A minibinder against a Legionella feeleii macrophage killing protein

The binder covered a stretch of β-sheet on the target, together with an adjoining helix and nearby loops. The target was the macrophage killing protein with similarity to conjugation protein from Legionella feeleii, possibly a single domain of it. All structures and binding effects described here were computed, and none was measured in a laboratory.

Target sequence: MANSRRTHREKPSIPKHPLNGTTFFPSLDYADDNDVATWTRQVLISTLSIDYTVTPENFAILQENYMPTAWEALQDFVGDQVNVIRAEKLTLHPVAIGPATVVRSGVSFDIHYWRVNQSIAIPELNMTIDDFSVIVIKANNPPFLIQNMTMIKHDS

Starting binder, 66 residues: DFFKENRLAETLTEGNKVTIYYQNKKTGEIRHTIFYVSDEKMKELKSVFKYYPELLSLEFLFKLLQ

The predicted pose of the binder on its target:
Amino acid sequence: MANSRRTHREKPSIPKHPLNGTTFFPSLDYADDNDVATWTRQVLISTLSIDYTVTPENFAILQENYMPTAWEALQDFVGDQVNVIRAEKLTLHPVAIGPATVVRSGVSFDIHYWRVNQSIAIPELNMTIDDFSVIVIKANNPPFLIQNMTMIKHDS
Amino acid sequence: DFFKENRLAETLTEGNKVTIYYQNKKTGEIRHTIFYVSDEKMKELKSVFKYYPELLSLEFLFKLLQ
Repeated sequence: MANSRRTHREKPSIPKHPLNGTTFFPSLDYADDNDVATWTRQVLISTLSIDYTVTPENFAILQENYMPTAWEALQDFVGDQVNVIRAEKLTLHPVAIGPATVVRSGVSFDIHYWRVNQSIAIPELNMTIDDFSVIVIKANNPPFLIQNMTMIKHDS
Repeated sequence: DFFKENRLAETLTEGNKVTIYYQNKKTGEIRHTIFYVSDEKMKELKSVFKYYPELLSLEFLFKLLQ
């Protein structure tokens, strides 16, 4: 829309993770456990719904839902798979196995948090993650962020 | 080695007691370490969580809590 009213060169903007909105706005009106679990499931599924056309730039857009430490853990998990996805021209269709569950919540360092578990299968990779276990924190924009991520593998 | 093999899983506070949970990346085992911190150190930790969350890693927390 604002594509031209100015004739001077606009400065490039560098994407930032959402530090400024993460912890300081007491604007959450309803963050009951069910809403947090639903948000978490949607974010995890969206993140894992990638195909062979993915670029580093496209993948980085997903970073906005993750704090840097969680994003690093996700990249450790997904990083090796991107090469396979591209080589085999895959389109991933992750499937949530059962509901996302808030296993506990509370306040730590003056920040409201939830630990959410979600099992996910990725058939195209012959992969099942028995529990994606994440710490979700209350933020302002976006209203939630994934702070930390762990995976629990059973018998593998 | 330790910080390469483990990832931060959770932090909990109860007053001045800080519990750090971490997971071994290969085995999935979760262990914890407990620190008792001064009021001044707790204020510093809250400031990091609030203003510099990008610094929150297992290594950073262990170094800060020592």

In the starting model, the binder's first strand ran across the sheet, from target A73 in the helix to target F109 in a loop. Binder T13, V18, M42, L45, K46 and F49 gathered around F109. In each round, a script made one or two changes to the incumbent, the best design up to that point, and the variant was compared with it.

Round 1. E10Y underperformed the starting design in silico. Binder E10, on the first strand, had formed salt bridges with target R104 and R115 and lain against I135. The tyrosine variant could not be placed reliably, so its contacts were unknown. A bulky ring may have fitted poorly where a slimmer polar side chain had met the arginines. The change was discarded.

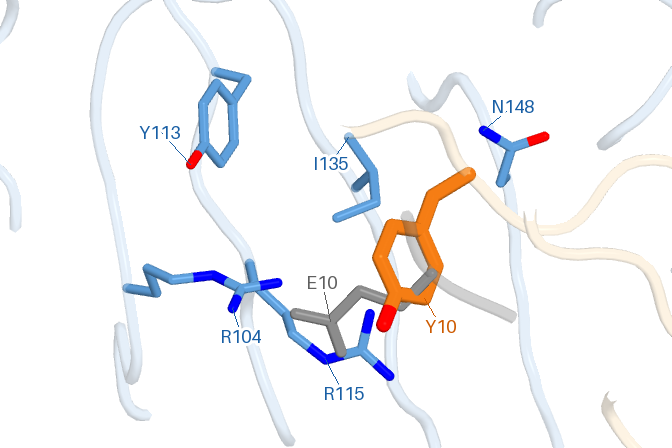
E10Y beside target R104, Y113, R115 and I135, with the old side chain gray, the new one orange and target residues blue. Each close-up shows one of several predicted models, with close polar atoms joined by dashes; the text goes by what most predictions agree on, which may be fewer bonds.

Round 2. K46E with F49L weakened predicted binding and was not kept. Both positions lay in the binder's first helix, where K46 had touched target F109 and formed a salt bridge with D110, and F49 had rested against F109 and I111. No dependable model of the new complex emerged. Placing an acid next to D110 and shrinking a hydrophobic side chain were both plausible liabilities, but their effects could not be separated.

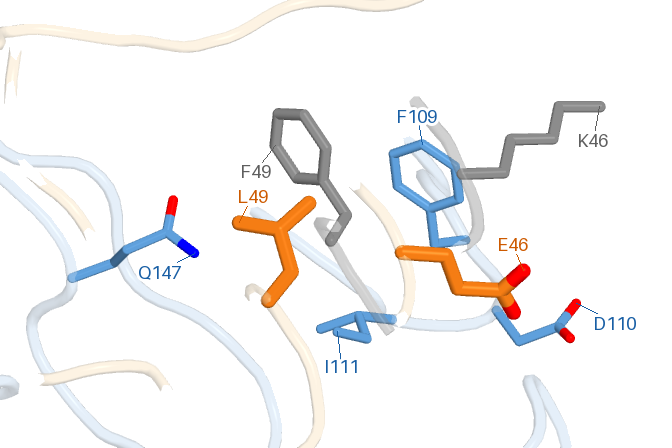
K46E and F49L with target F109, D110 and I111.

Round 3. R7Y greatly increased predicted affinity, and the variant became the incumbent. Binder R7, on the first strand, had rested against A73 in the target helix. Tyrosine kept that contact and added a hydrogen bond to D76, suggesting that a ring with a polar tip suited this surface. The binder also shifted: its T11 gained a hydrogen bond to target S108, its T13 one to the backbone of F109, and its P53 reached F24. Some of the benefit may have come from this resettling.

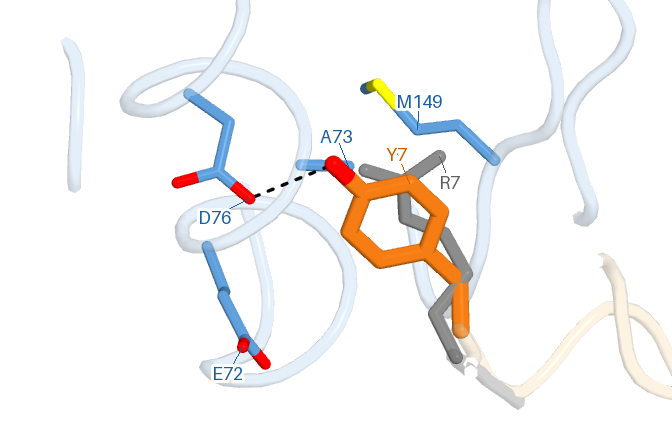
R7Y with target E72, A73 and D76, the old binder superimposed on the new pose.

Round 4. E10Q with K50H was predicted to be severely damaging, and both changes were dropped. Binder Q10 stayed against target I135 and hydrogen-bonded to R115, but lacked the glutamate's salt bridges and its hydrogen bond to Y113. In the binder's helix, K50 had grazed target F25, whereas H50 found no lasting partner. The binder moved, its T11 meeting target F109 and its P53 leaving F24. These contacts did not establish which change was responsible.

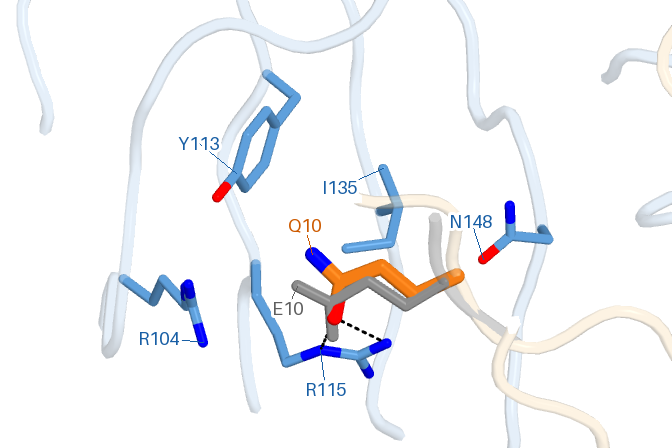
E10Q with target R104, Y113, R115 and I135.

Round 5. With Y7K, predicted binding was much weaker, and Y7 was retained. The tyrosine's contact with target A73 and hydrogen bond to D76 gave way to a complex too uncertain to interpret. Although target E72 and D76 made this patch acidic, a positive charge alone was apparently insufficient.

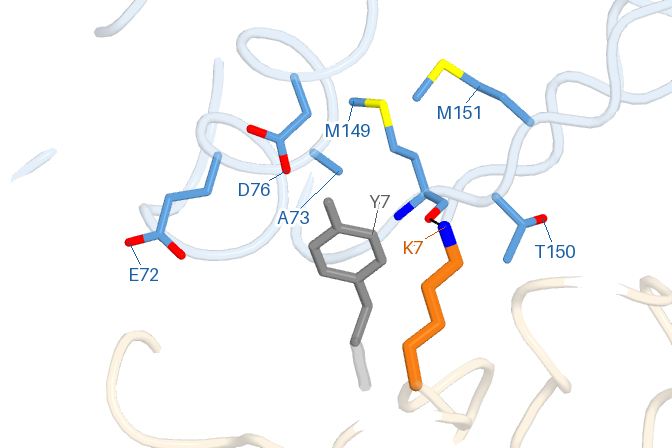
Y7K with target E72, A73 and D76.

Round 6. E10Q with T13S outperformed the incumbent in silico and replaced it. Binder Q10 again gave up the salt bridges, hydrogen-bonding to target R115 and remaining against I135. Further along the strand, S13 preserved the threonine's contact with target F109 and its hydrogen bond to that residue's backbone, while adding backbone and side-chain hydrogen bonds to S108. As the binder shifted, its Y7 reached target E72 and its T11 reached F109, although T11's side-chain bond to S108 and the contacts of binder L8 with N148 and E54 with P68 were lost. The serine's new bonds may have helped, but this round supported only the pair.

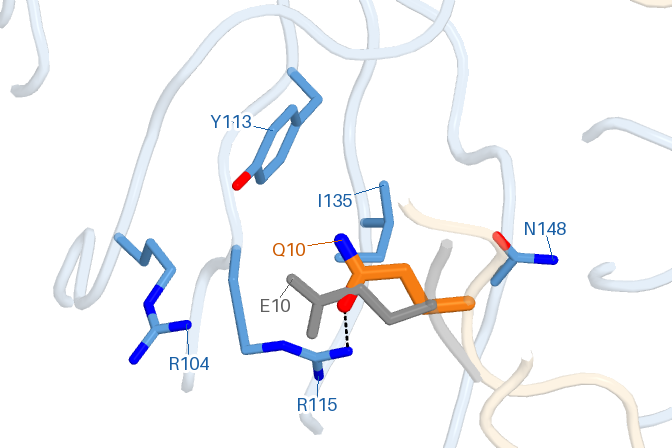
E10Q with target R104, Y113, R115 and I135.

Round 7. Predicted affinity fell sharply with S13R and L45M, and neither was carried forward. Binder S13 had been hydrogen-bonded to target S108 and F109, and L45 had touched the F109 ring from the helix. The variant yielded no trustworthy binding arrangement. Arginine may have been too long for the serine's place, although a contribution from the methionine could not be excluded.

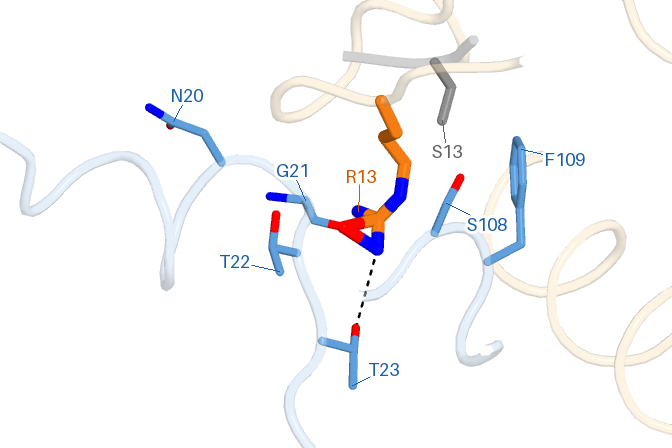
S13R with target S108 and F109 and the nearby segment N20 to T23.

Round 8. G28Y was predicted to be advantageous and entered the incumbent. Binder G28, on the third strand, had made no persistent contact with the target. The tyrosine lay against target K153, and elsewhere binder Y52 met target I14. An aromatic ring can cover the hydrocarbon portion of a lysine, so the gain probably reflected a wider interface.

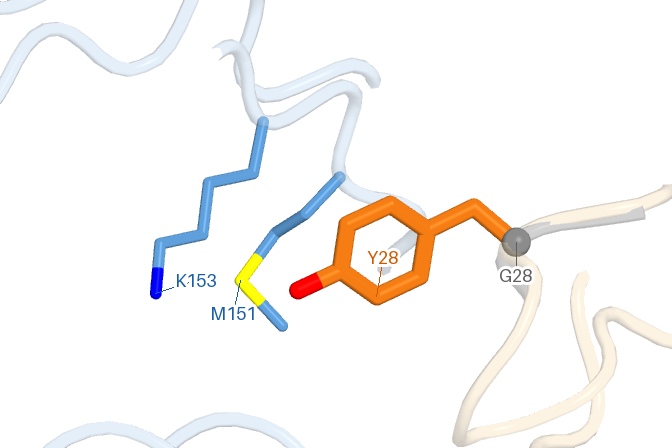
G28Y with target M151 and K153, the old binder superimposed on the new pose.

Round 9. K50H was predicted to be tolerated, with no clear gain, so the incumbent stood. Binder K50 had only brushed target F24, F25 and P26. Histidine instead hydrogen-bonded to the backbone of target F109 and touched D110 and I111. The added contacts brought no evident benefit, and the result suggested that K50H alone did not account for round 4.

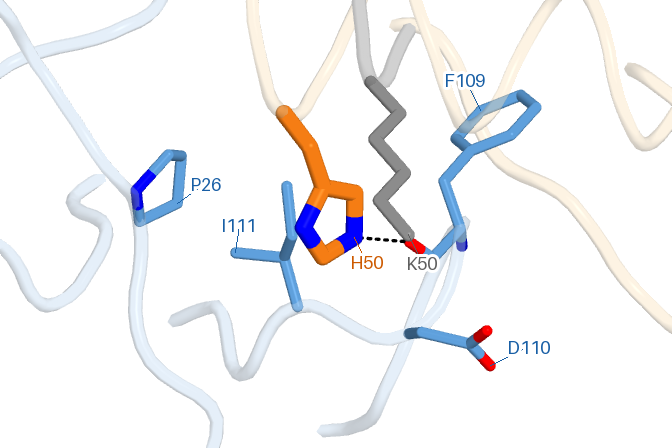
K50H with target P26, F109, D110 and I111.

Round 10. L8F with T11V underperformed by a wide margin in silico and was rejected. Binder F8 kept the leucine's contact with target T69 and also reached Q147. Binder V11 still touched target F109, but its backbone hydrogen-bonded to Q147, where that of T11 had bonded to S108. The displaced binder gained a contact between its I30 and target T150, while its A9 lost a backbone bond to R115, its Q10 left I135 and its Y52 left I14. The first strand appeared to have slipped from its seat, through either change or both.

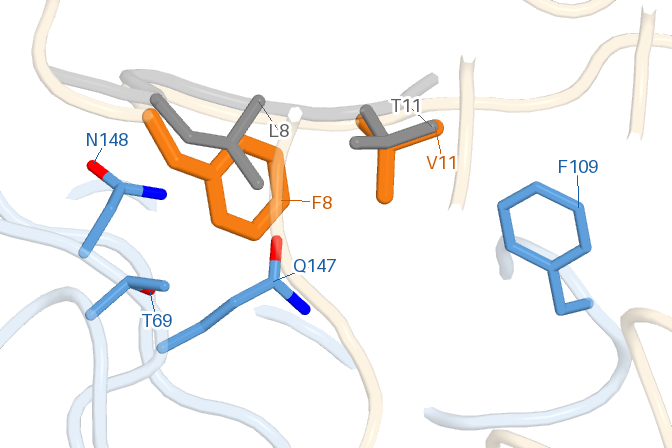
L8F and T11V with target T69, F109, Q147 and N148.

Round 11. Y7R left predicted binding about the same and was not adopted. Binder Y7 had lain against target E72, A73 and D76 and hydrogen-bonded to D76, whereas arginine only skimmed A73, D76, M149 and T150. In the shifted complex, binder F49 met target I111 and Y52 left I14. The contacts did not explain why reversing round 3 cost so little. Changes acquired since then may have reduced the dependence on tyrosine.

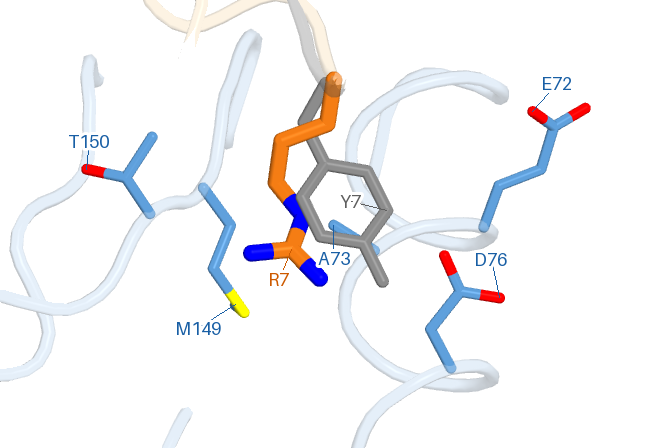
Y7R with target E72, A73, D76, M149 and T150.

Round 12. Q10N made predicted binding far weaker, so Q10 stayed. The glutamine had rested against target I135, but asparagine, one methylene shorter, made only glancing contact with Q147 and N148. The binder moved and lost its T11 backbone bond to target S108, its K25 salt bridge with D76 and its Y52 contact with I14. Because the amide group was conserved, reach seemed to matter at this position.

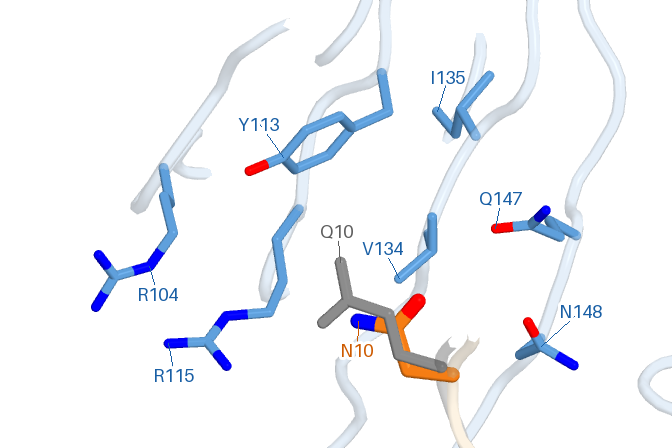
Q10N with target R115, I135, Q147 and N148.

Round 13. Y7R with E54Q performed on a par with the incumbent in silico and did not replace it. This time binder R7 formed a salt bridge with target D76 in place of the tyrosine's ring contacts and hydrogen bond. Binder position 54, in a loop, remained at the fringe of target P68. Binder Q10 gained a hydrogen bond to target R115 as A9 lost its backbone bond there, and F49 met I111. Arginine thus seemed workable where lysine had not been, perhaps because of its broad, flat end group, though the two were tested in different backgrounds.

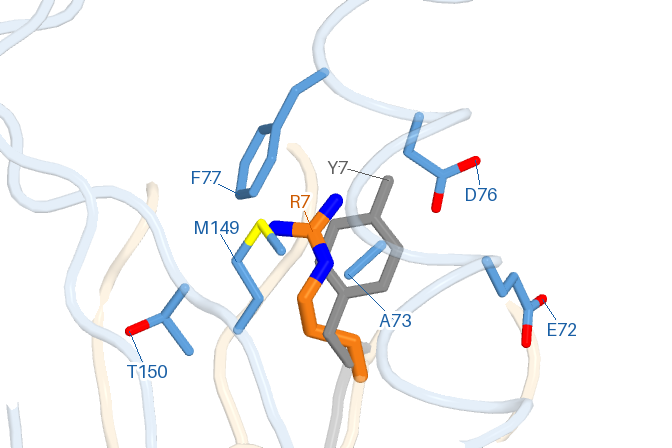
Y7R with target E72, A73 and D76.

Round 14. Q10E decreased predicted affinity and was discarded. Like glutamine, binder E10 lay against target I135, and it also restored the salt bridges with R104 and R115. Binder F49 gained contact with target I111, but T11 lost its backbone hydrogen bond to S108. The salt bridges may not have repaid that loss and the cost of stripping water from a charged group. This single change showed that glutamine was favored in this background, leaving the large decline in round 4 unexplained.

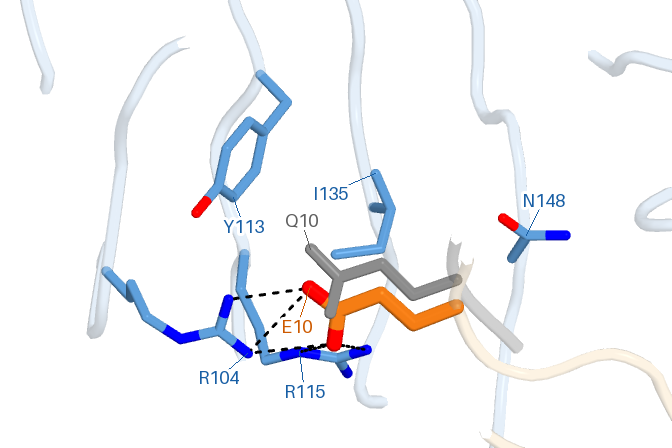
Q10E with target R104, R115 and I135.

Round 15. H32Y with K50H had no appreciable effect on predicted affinity, and the incumbent was retained. Binder position 32, on the third strand, had no stable target contact with either side chain. H50 exchanged the lysine's faint contacts for closer ones with target P26 and I111 and a hydrogen bond to the F109 backbone. Binder Y52 and L64 also reached target K16 and P12, respectively, without evident benefit.

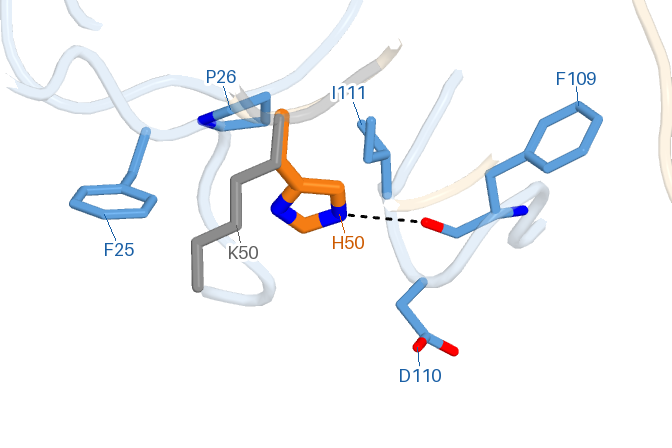
K50H with target P26, F109, D110 and I111, the old binder superimposed on the new pose.

Round 16. S13M was predicted to be highly damaging and was not kept. Binder M13 preserved the backbone bond to target S108 and the contact with F109, but lost the serine's side-chain hydrogen bonds to S108 and the F109 backbone. Binder A9 also lost its backbone bond to target R115, while Q10 gained a hydrogen bond there. Together with the threonine and arginine variants, this pointed to a need for a small hydroxyl-bearing residue.

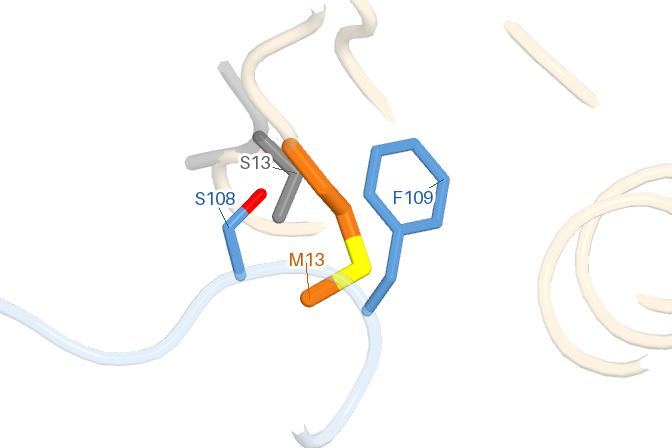
S13M with target S108 and F109.

Round 17. K50H with E54Q was predicted to be neutral, and the incumbent was unchanged. Binder H50 again traded the lysine's light contacts for a hydrogen bond to the target F109 backbone and contact with D110 and I111. Binder Q54 hydrogen-bonded to the backbone of target H17, whereas E54 had grazed P68. These peripheral bonds may have been worth little more than the bonds to water that they replaced.

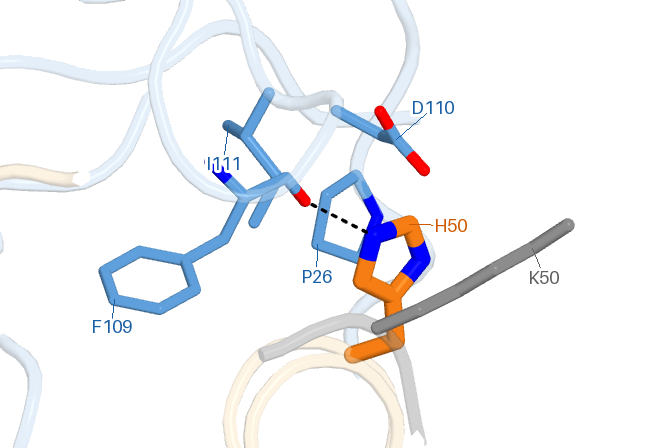
K50H with target P26, F109, D110 and I111.

The best design overall was the incumbent from round 8, carrying R7Y, E10Q, T13S and G28Y. Its predicted binding was much stronger than that of the starting design, and its interface was modelled with confidence.

Final sequence: DFFKENYLAQTLSEGNKVTIYYQNKKTYEIRHTIFYVSDEKMKELKSVFKYYPELLSLEFLFKLLQ

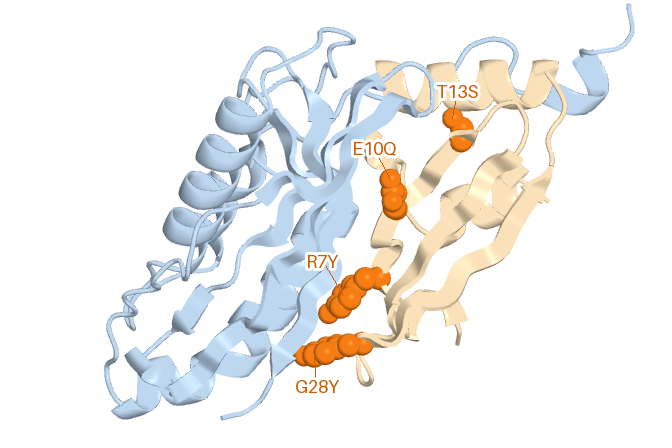
The final complex, with the target pale blue, the binder pale orange and side chains that differ from the start shown as orange spheres.

Overall, the predictions favored a binder whose first strand was held by backbone hydrogen bonds from A9 to target R115 and from T11 and S13 to target S108. Binder position 13 called for a small hydroxyl side chain, and position 10 for one long enough to reach target I135, with glutamine preferred to glutamate in the final background. Tyrosine suited position 7 against target E72, A73 and D76, although arginine matched it in the later design, and tyrosine at position 28 extended the interface to target K153. Binder V18, M42, L45 and F49 enclosed target F109 with hydrophobic side chains, while binder K46 paired with target D110 and K25 with E72 and D76, though none of these was tested alone. The predictions disfavored lysine at binder position 7, tyrosine or asparagine at 10, methionine at 13, and the pairs K46E with F49L, S13R with L45M, and L8F with T11V. The changes tried at binder positions 32, 50 and 54 offered no predicted advantage, even when they added contacts.